# Substitutions in a minibinder against RimM

The target was ribosome maturation factor RimM from Desulfovibrionaceae.

Target sequence: MTTRRTDGFIQVGGVAKPHGIRGEFCIKSYADSPSLFGSVAALFLQDGNKPPKPFVLRSWREHKGLVLLKCQGVDDRDEAEALRGFAVLVHEDDLPAPEEGQHYLYEMLGCRVRLQDGADLGTLEQFFETAEQDTWVIITDDGKEILLPAVPEFVLDVDLDEEVILVDPPEGLIDLYLNPEPPQKKKPRRRTSKKKPRPPKTPQAE

Starting binder sequence: NLNHFDEAELLAEARRMGFTIESMEVLQSGLVFQVNARARDRDGEPWFMIFAIRKYLDGSQQIPYIYPRPLQ

Nothing here was measured: every structure and every effect on binding is a computed prediction.

## 1. K55R, S60T and Q62R

Together, K55R in binder strand 3 and S60T and Q62R in strand 4 were predicted to strengthen binding over the starting design. Binder R62 lay against target P183, as the glutamine had, while positions 55 and 60 had no lasting target contact before or after. The binder shifted, and its Y56 gained a contact with target P180. That packing may have helped, but no single substitution could be credited. All three were carried forward.

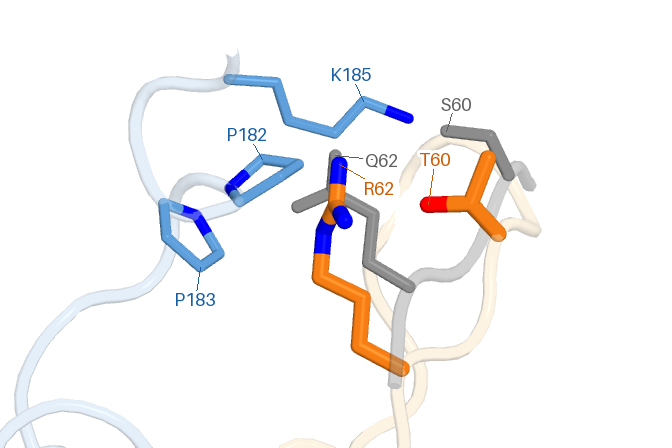
Q62R and S60T with target P182, P183 and K185, showing old side chains in gray, new ones in orange and target residues in blue. Only one of the repeated predictions is pictured each time, with dashes for its possible hydrogen bonds; some don't hold up in repeat predictions, and the text doesn't count them.

## 2. S29W

With S29W in strand 1, predicted affinity was far lower than for the best design so far. The serine had hydrogen-bonded to target E145 and rested against target L147. The variant could not be placed reliably on the target, so its contacts were unknown. A large indole probably did not fit a site suited to a small hydroxyl group.

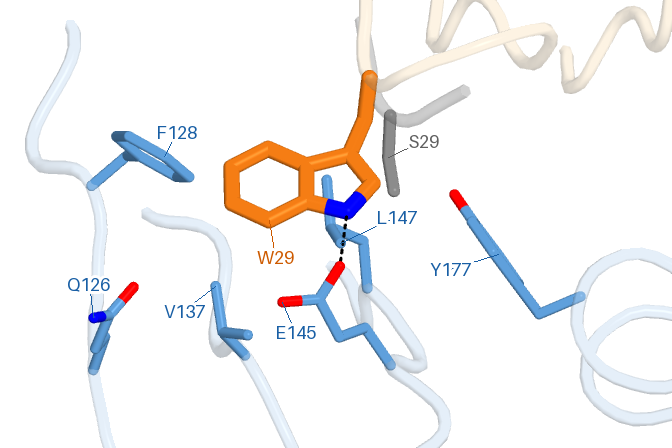
S29W with target F128, E145, L147 and Y177.

## 3. L27A

L27A, also in strand 1, was predicted to weaken binding. Leucine had covered target F128 and T135, whereas alanine reached only F128. Binder I50 also lost contact with target Q133. A methyl group was probably too small to bury this patch, and leucine was retained.

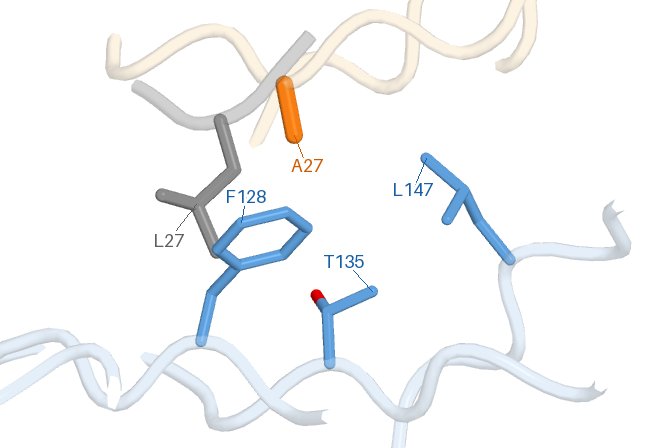
L27A with target F128, T135 and L147.

## 4. R62K

R62K in strand 4 left predicted affinity about the same. Although the binder moved, lysine met target P183 just as arginine had. Both offer a run of methylene groups to a proline ring, which suggested that the guanidinium group was unnecessary. Arginine stayed in the design.

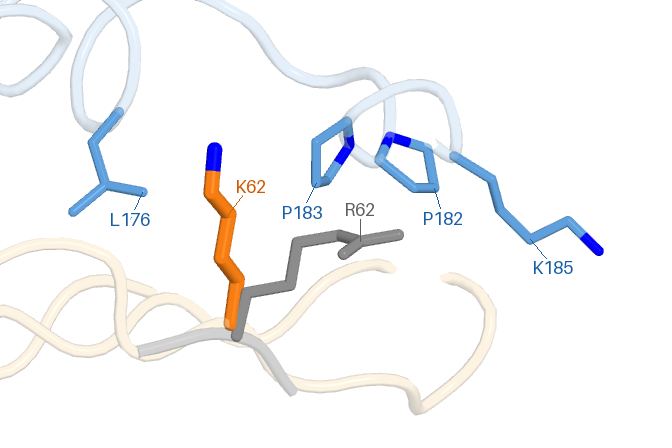
R62K with target L176, P182, P183 and K185.

## 5. E25D, I50M and Y67W

When E25D, I50M and Y67W were combined, in strands 1, 3 and 5, the modelled interaction got weaker. Binder D25 kept the hydrogen bond to target T130 and added bonds to the backbone of target A131 and E132, but sat close to the negative charge of E132. Binder M50 kept target P149 and exchanged Q133 for L173. Binder W67 lay across target V151, E153 and F154, without the tyrosine's hydrogen bond to E153.

In the shifted complex, binder Q34 gained contacts with target L147 and Y177, while binder R54 lost its bond to the target N179 backbone and binder Y56 left target P180. Charge repulsion and these losses may have outweighed the gains, but the three effects could not be separated. None of the substitutions was kept.

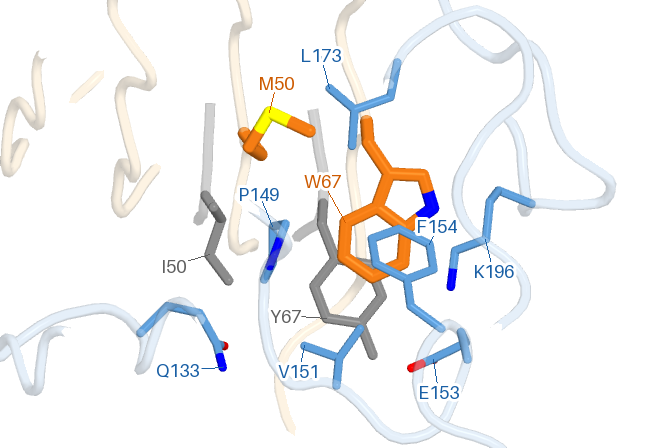
Y67W and I50M with target Q133, P149, V151, E153, F154 and L173.

## 6. P68Q

P68Q in strand 5 was predicted to stabilize the complex greatly. Neither residue touched the target consistently, but the binder settled into a different position. Its I66 took over from its Y65 in contacting target P170, and its Y67 lost the hydrogen bond to target E153.

Proline restricts the backbone and lacks the amide hydrogen used in strand pairing, so removing it may have let the strand sit more favorably. The contacts alone did not explain the size of the effect. This variant became the best design so far.

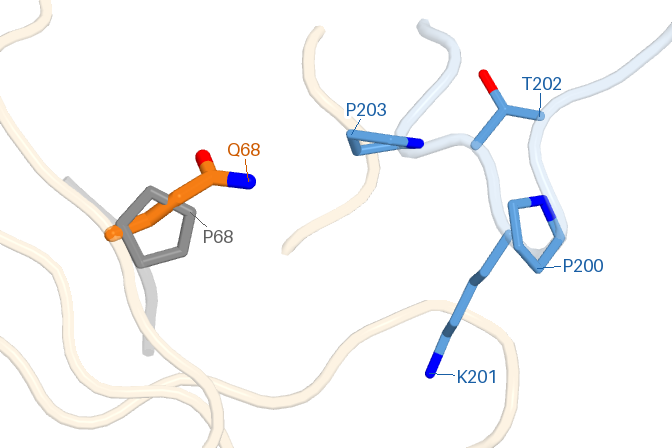
P68Q with target P200, K201, T202 and P203.

## 7. E13W

E13W in helix 1 made no appreciable difference to predicted binding. The glutamate had no regular partner on the target, while in the repositioned binder the tryptophan reached target P203, Q204 and A205. These belong to the target's C-terminal tail, which is probably flexible and may offer little reward for packing. The substitution was not adopted.

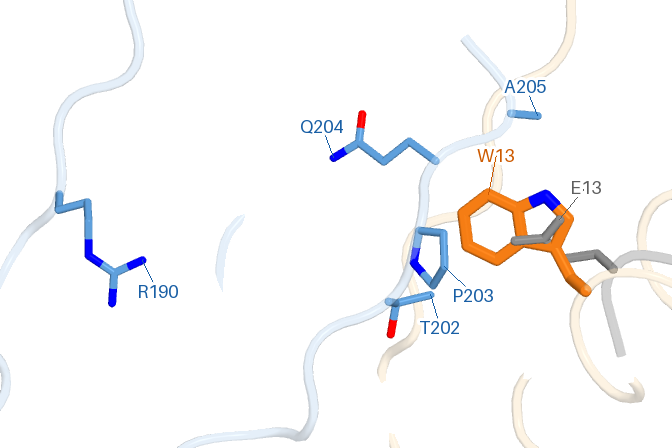
E13W with target P203, Q204 and A205.

## 8. R62Q

Restoring the starting residue in strand 4 with R62Q left the modelled interaction essentially unchanged. Arginine by now only grazed target P183, and glutamine packed against it, while binder R54 lost a hydrogen bond to the target Y177 backbone. Position 62 therefore seemed not to need a positive charge, at least in this background. The best design so far kept R62.

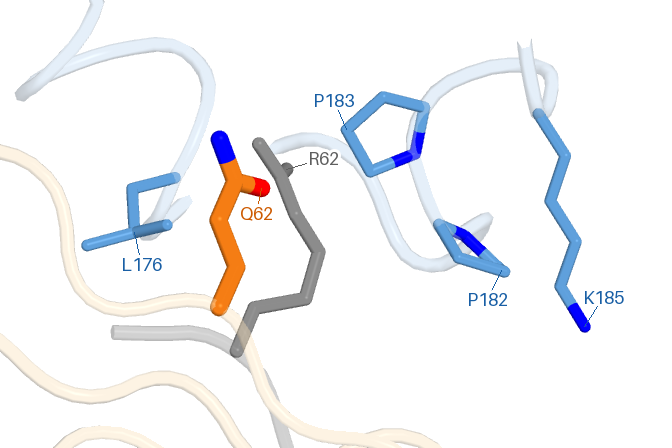
R62Q with target L176, P182, P183 and K185.

## 9. R42Y

Predicted affinity held about level with R42Y, in a binder loop. The binder shifted, but neither side chain formed a lasting target contact, so the aromatic ring apparently had nothing to bury itself against. Arginine was retained.

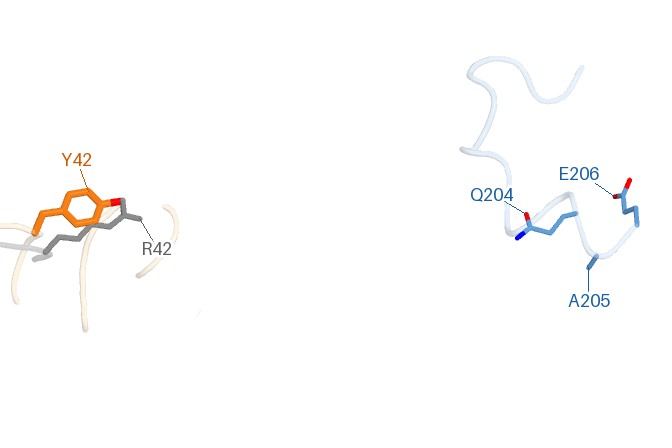
R42Y with target Q204, A205 and E206.

## 10. Q34M

Q34M in strand 2 was predicted to destabilize the complex. Glutamine had hydrogen-bonded to target T135 and touched target P149. Methionine lay against target L147 and P149 but made no such bond. Elsewhere, binder I66 gained target F154, and binder R54 lost its bond to the target Y177 backbone. Extra nonpolar contact seemed a poor trade for a polar tip, and glutamine stayed.

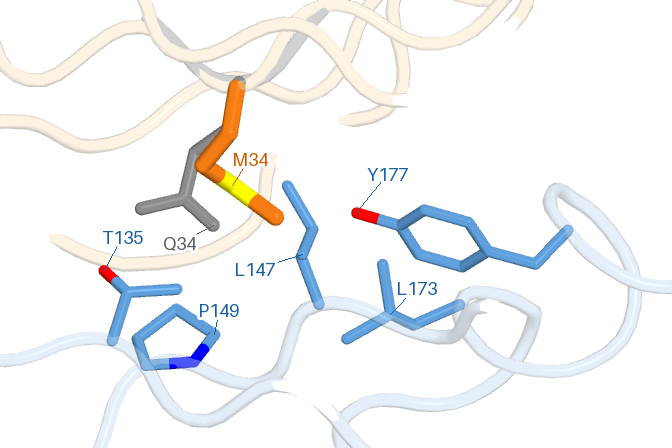
Q34M with target T135, L147, P149 and Y177.

## 11. I50D

The modelled interaction got much weaker with I50D in strand 3. Isoleucine had packed against target Q133 and P149, while aspartate only hydrogen-bonded to Q133. Binder Q34 moved from target T135 and P149 to L147 and Y177, and binder R54 lost its bond to the target Y177 backbone. The likely cost was replacing nonpolar packing with a partly buried charge, which a hydrogen bond could not repay. The variant was dropped.

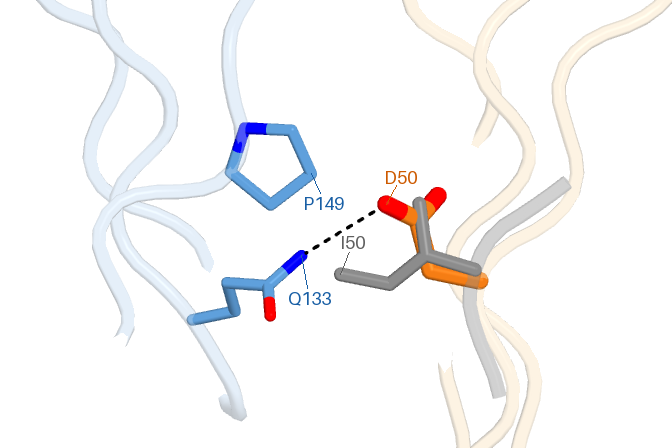
I50D with target Q133 and P149.

## 12. M17L, R42D and A52V

With M17L in helix 1, R42D in a loop and A52V in strand 3, predicted affinity was lower. Glancing contacts became fuller ones, for binder L17 on target R190 and for binder V52 on target L173 and L176. Position 42 still had no stable partner.

Around them, binder Y56 lost target P180 and gained P183, and binder S29 added packing on target E145. Binder Y65 replaced I66 on target P170, and binder R54 lost its bond to the target Y177 backbone. The larger valine may have wedged against the target helix, but it was never tested alone. None of the three was carried forward.

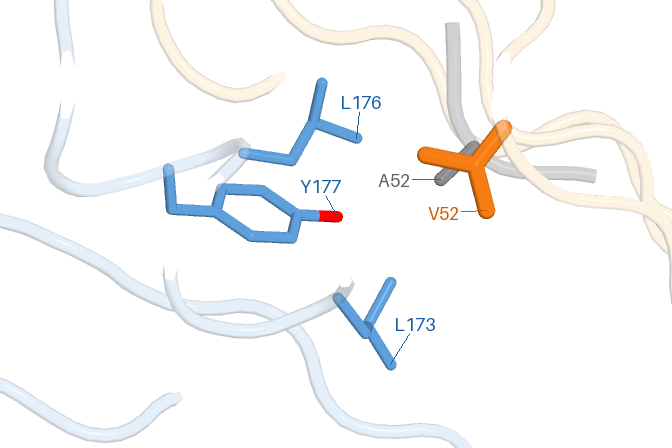
A52V with target L173, L176 and Y177.

## 13. R38N

R38N in strand 2 was predicted neither to strengthen nor to weaken binding. Arginine's salt bridge with target E132 gave way to a marginal contact from asparagine. However, the binder moved so that its R69 paired with E132 and its I66 reached target F154. The replacement salt bridge may have masked the loss. The design kept R38.

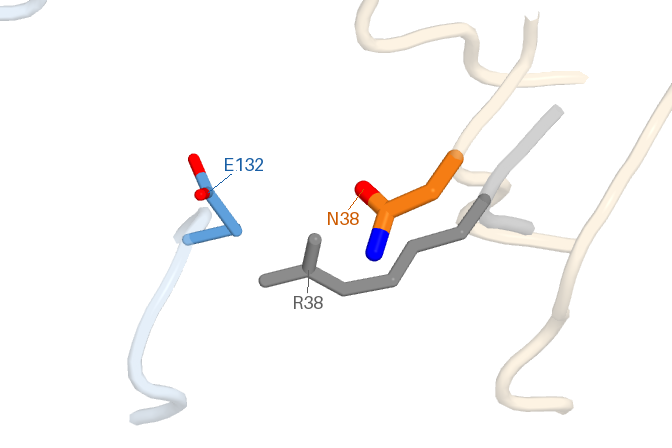
R38N with target E132.

## 14. D43Q

After D43Q in a binder loop, predicted affinity was much as before. Neither residue engaged the target persistently, so the negative charge here appeared unimportant to the interface. The substitution was not kept.

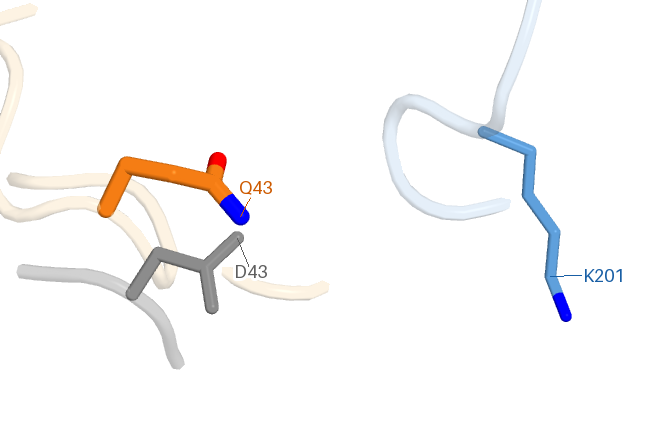
D43Q with target K201.

## 15. D41Q

D41Q in strand 2 left the predicted stability of the complex about the same. This position also lacked a steady target partner with either side chain, which probably explained its indifference to losing a charge. Aspartate remained.

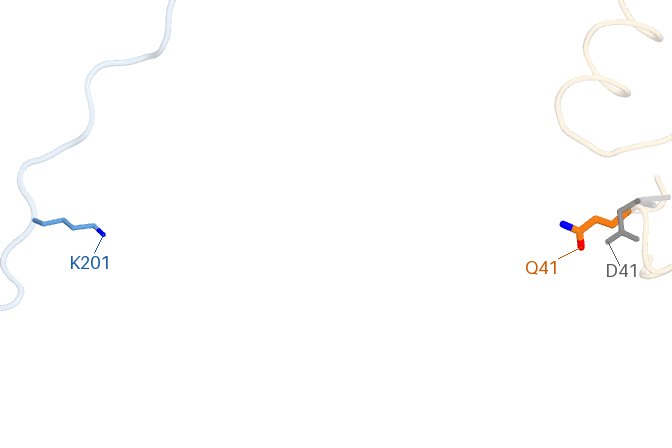
D41Q with target K201.

## 16. F48T

F48T in strand 3 was predicted to weaken binding. The phenyl ring had rested on target E132 and Q133, whereas threonine only brushed E132. As the binder shifted, its E25 lost packing on target T130 and its I66 left target P170. A broad ring can cover the aliphatic parts of polar residues, and threonine was probably too short to do so. Phenylalanine was retained.

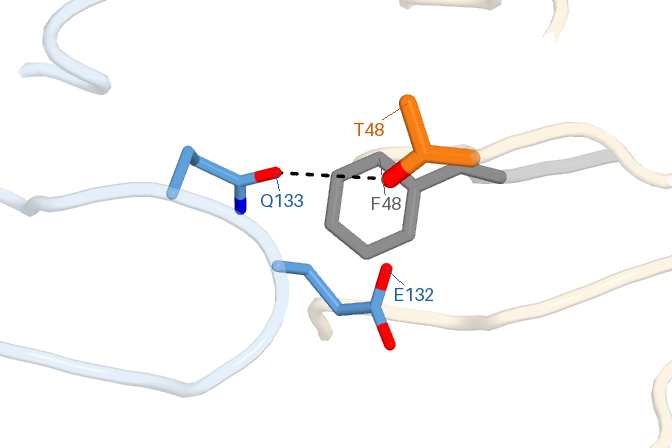
F48T with target E132 and Q133.

## 17. Y65L

With Y65L, in the loop before strand 5, the modelled interaction got stronger. Tyrosine had leaned on target R189, while leucine had no persistent target contact. The binder shifted, bringing its E25 against target E132 and its Q34 against target L147. Binder Q34 also moved its hydrogen bond from target T135 to Y177. Binder R54 and R69 lost bonds to the backbone of target Y177 and E132, respectively.

These exchanges gave no clear explanation, though releasing R189 may have let the sheet seat better. The variant became the best design so far.

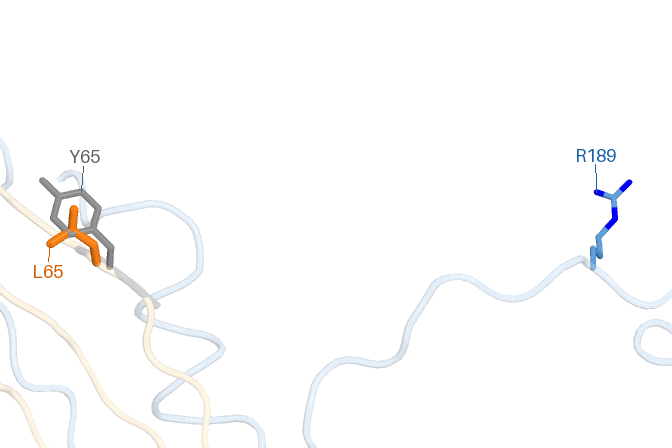
Y65L with target R189.

## 18. Q34E

Q34E in strand 2 had little effect on predicted affinity. Glutamate preserved the hydrogen bond to target Y177 and the contact with target L147, and packed against Y177 in place of P149. Taken with Q34M, which was made in an earlier background, this suggested that hydrogen bonding mattered more here than neutrality. Glutamine was kept.

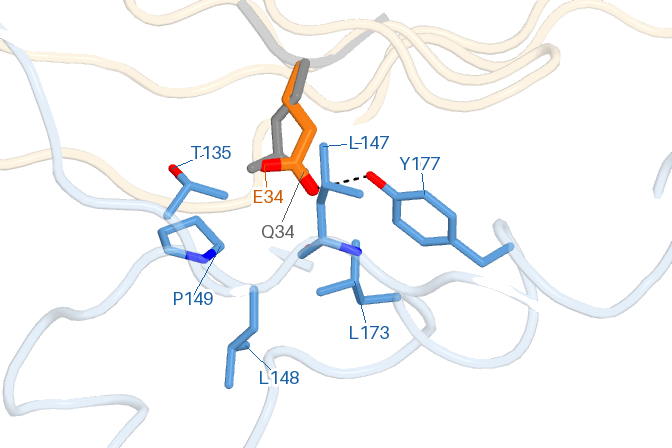
Q34E with target T135, L147, P149 and Y177.

## Final design and what the predictions favor

The best design overall was variant 17, carrying K55R, S60T, Q62R, Y65L and P68Q. Its predicted affinity was far higher than that of the starting design, and its interface was modelled with confidence.

Final binder sequence: NLNHFDEAELLAEARRMGFTIESMEVLQSGLVFQVNARARDRDGEPWFMIFAIRRYLDGTQRIPLIYQRPLQ

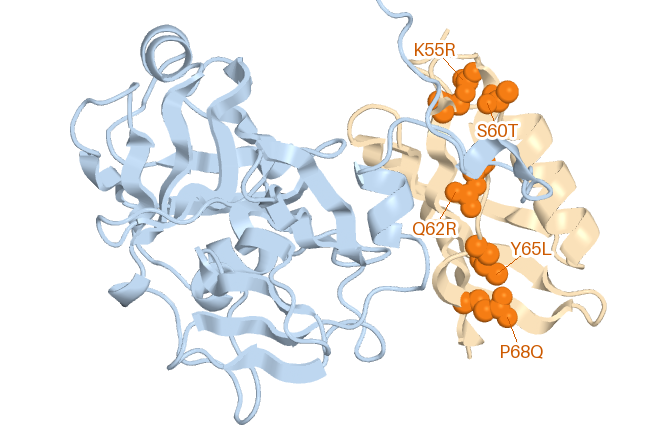
The whole final complex, with the target in pale blue, the binder in pale orange and side chains that differ from the start as orange spheres.

The predictions favor a binder sheet with substantial nonpolar side chains at three positions: leucine at 27 for target F128 and T135, an aromatic ring at 48 for target E132 and Q133, and isoleucine at 50 for target P149. Alongside them, they favor a small polar residue at 29 for target E145 and a hydrogen-bonding glutamine or glutamate at 34 for target Y177. An arginine partner for target E132 can apparently come from binder position 38 or 69.

In the final model, binder R54 held the backbone of target L176 and N179, binder Y56 covered target P180 to P183, binder I66 met target P149, P170 and L173, and binder Y67 lay on target V151 and F154. None of these was substituted alone, so their requirements are less certain. The gains traceable to single substitutions came beside the contact residues, favoring leucine over tyrosine at binder position 65 and glutamine over proline at 68.

The predictions argue against great bulk at binder position 29, short side chains at 27 or 48, aspartate at 50 and a nonpolar residue at 34. They show no benefit from packing against the target's tail or from removing the charges at binder positions 41 to 43.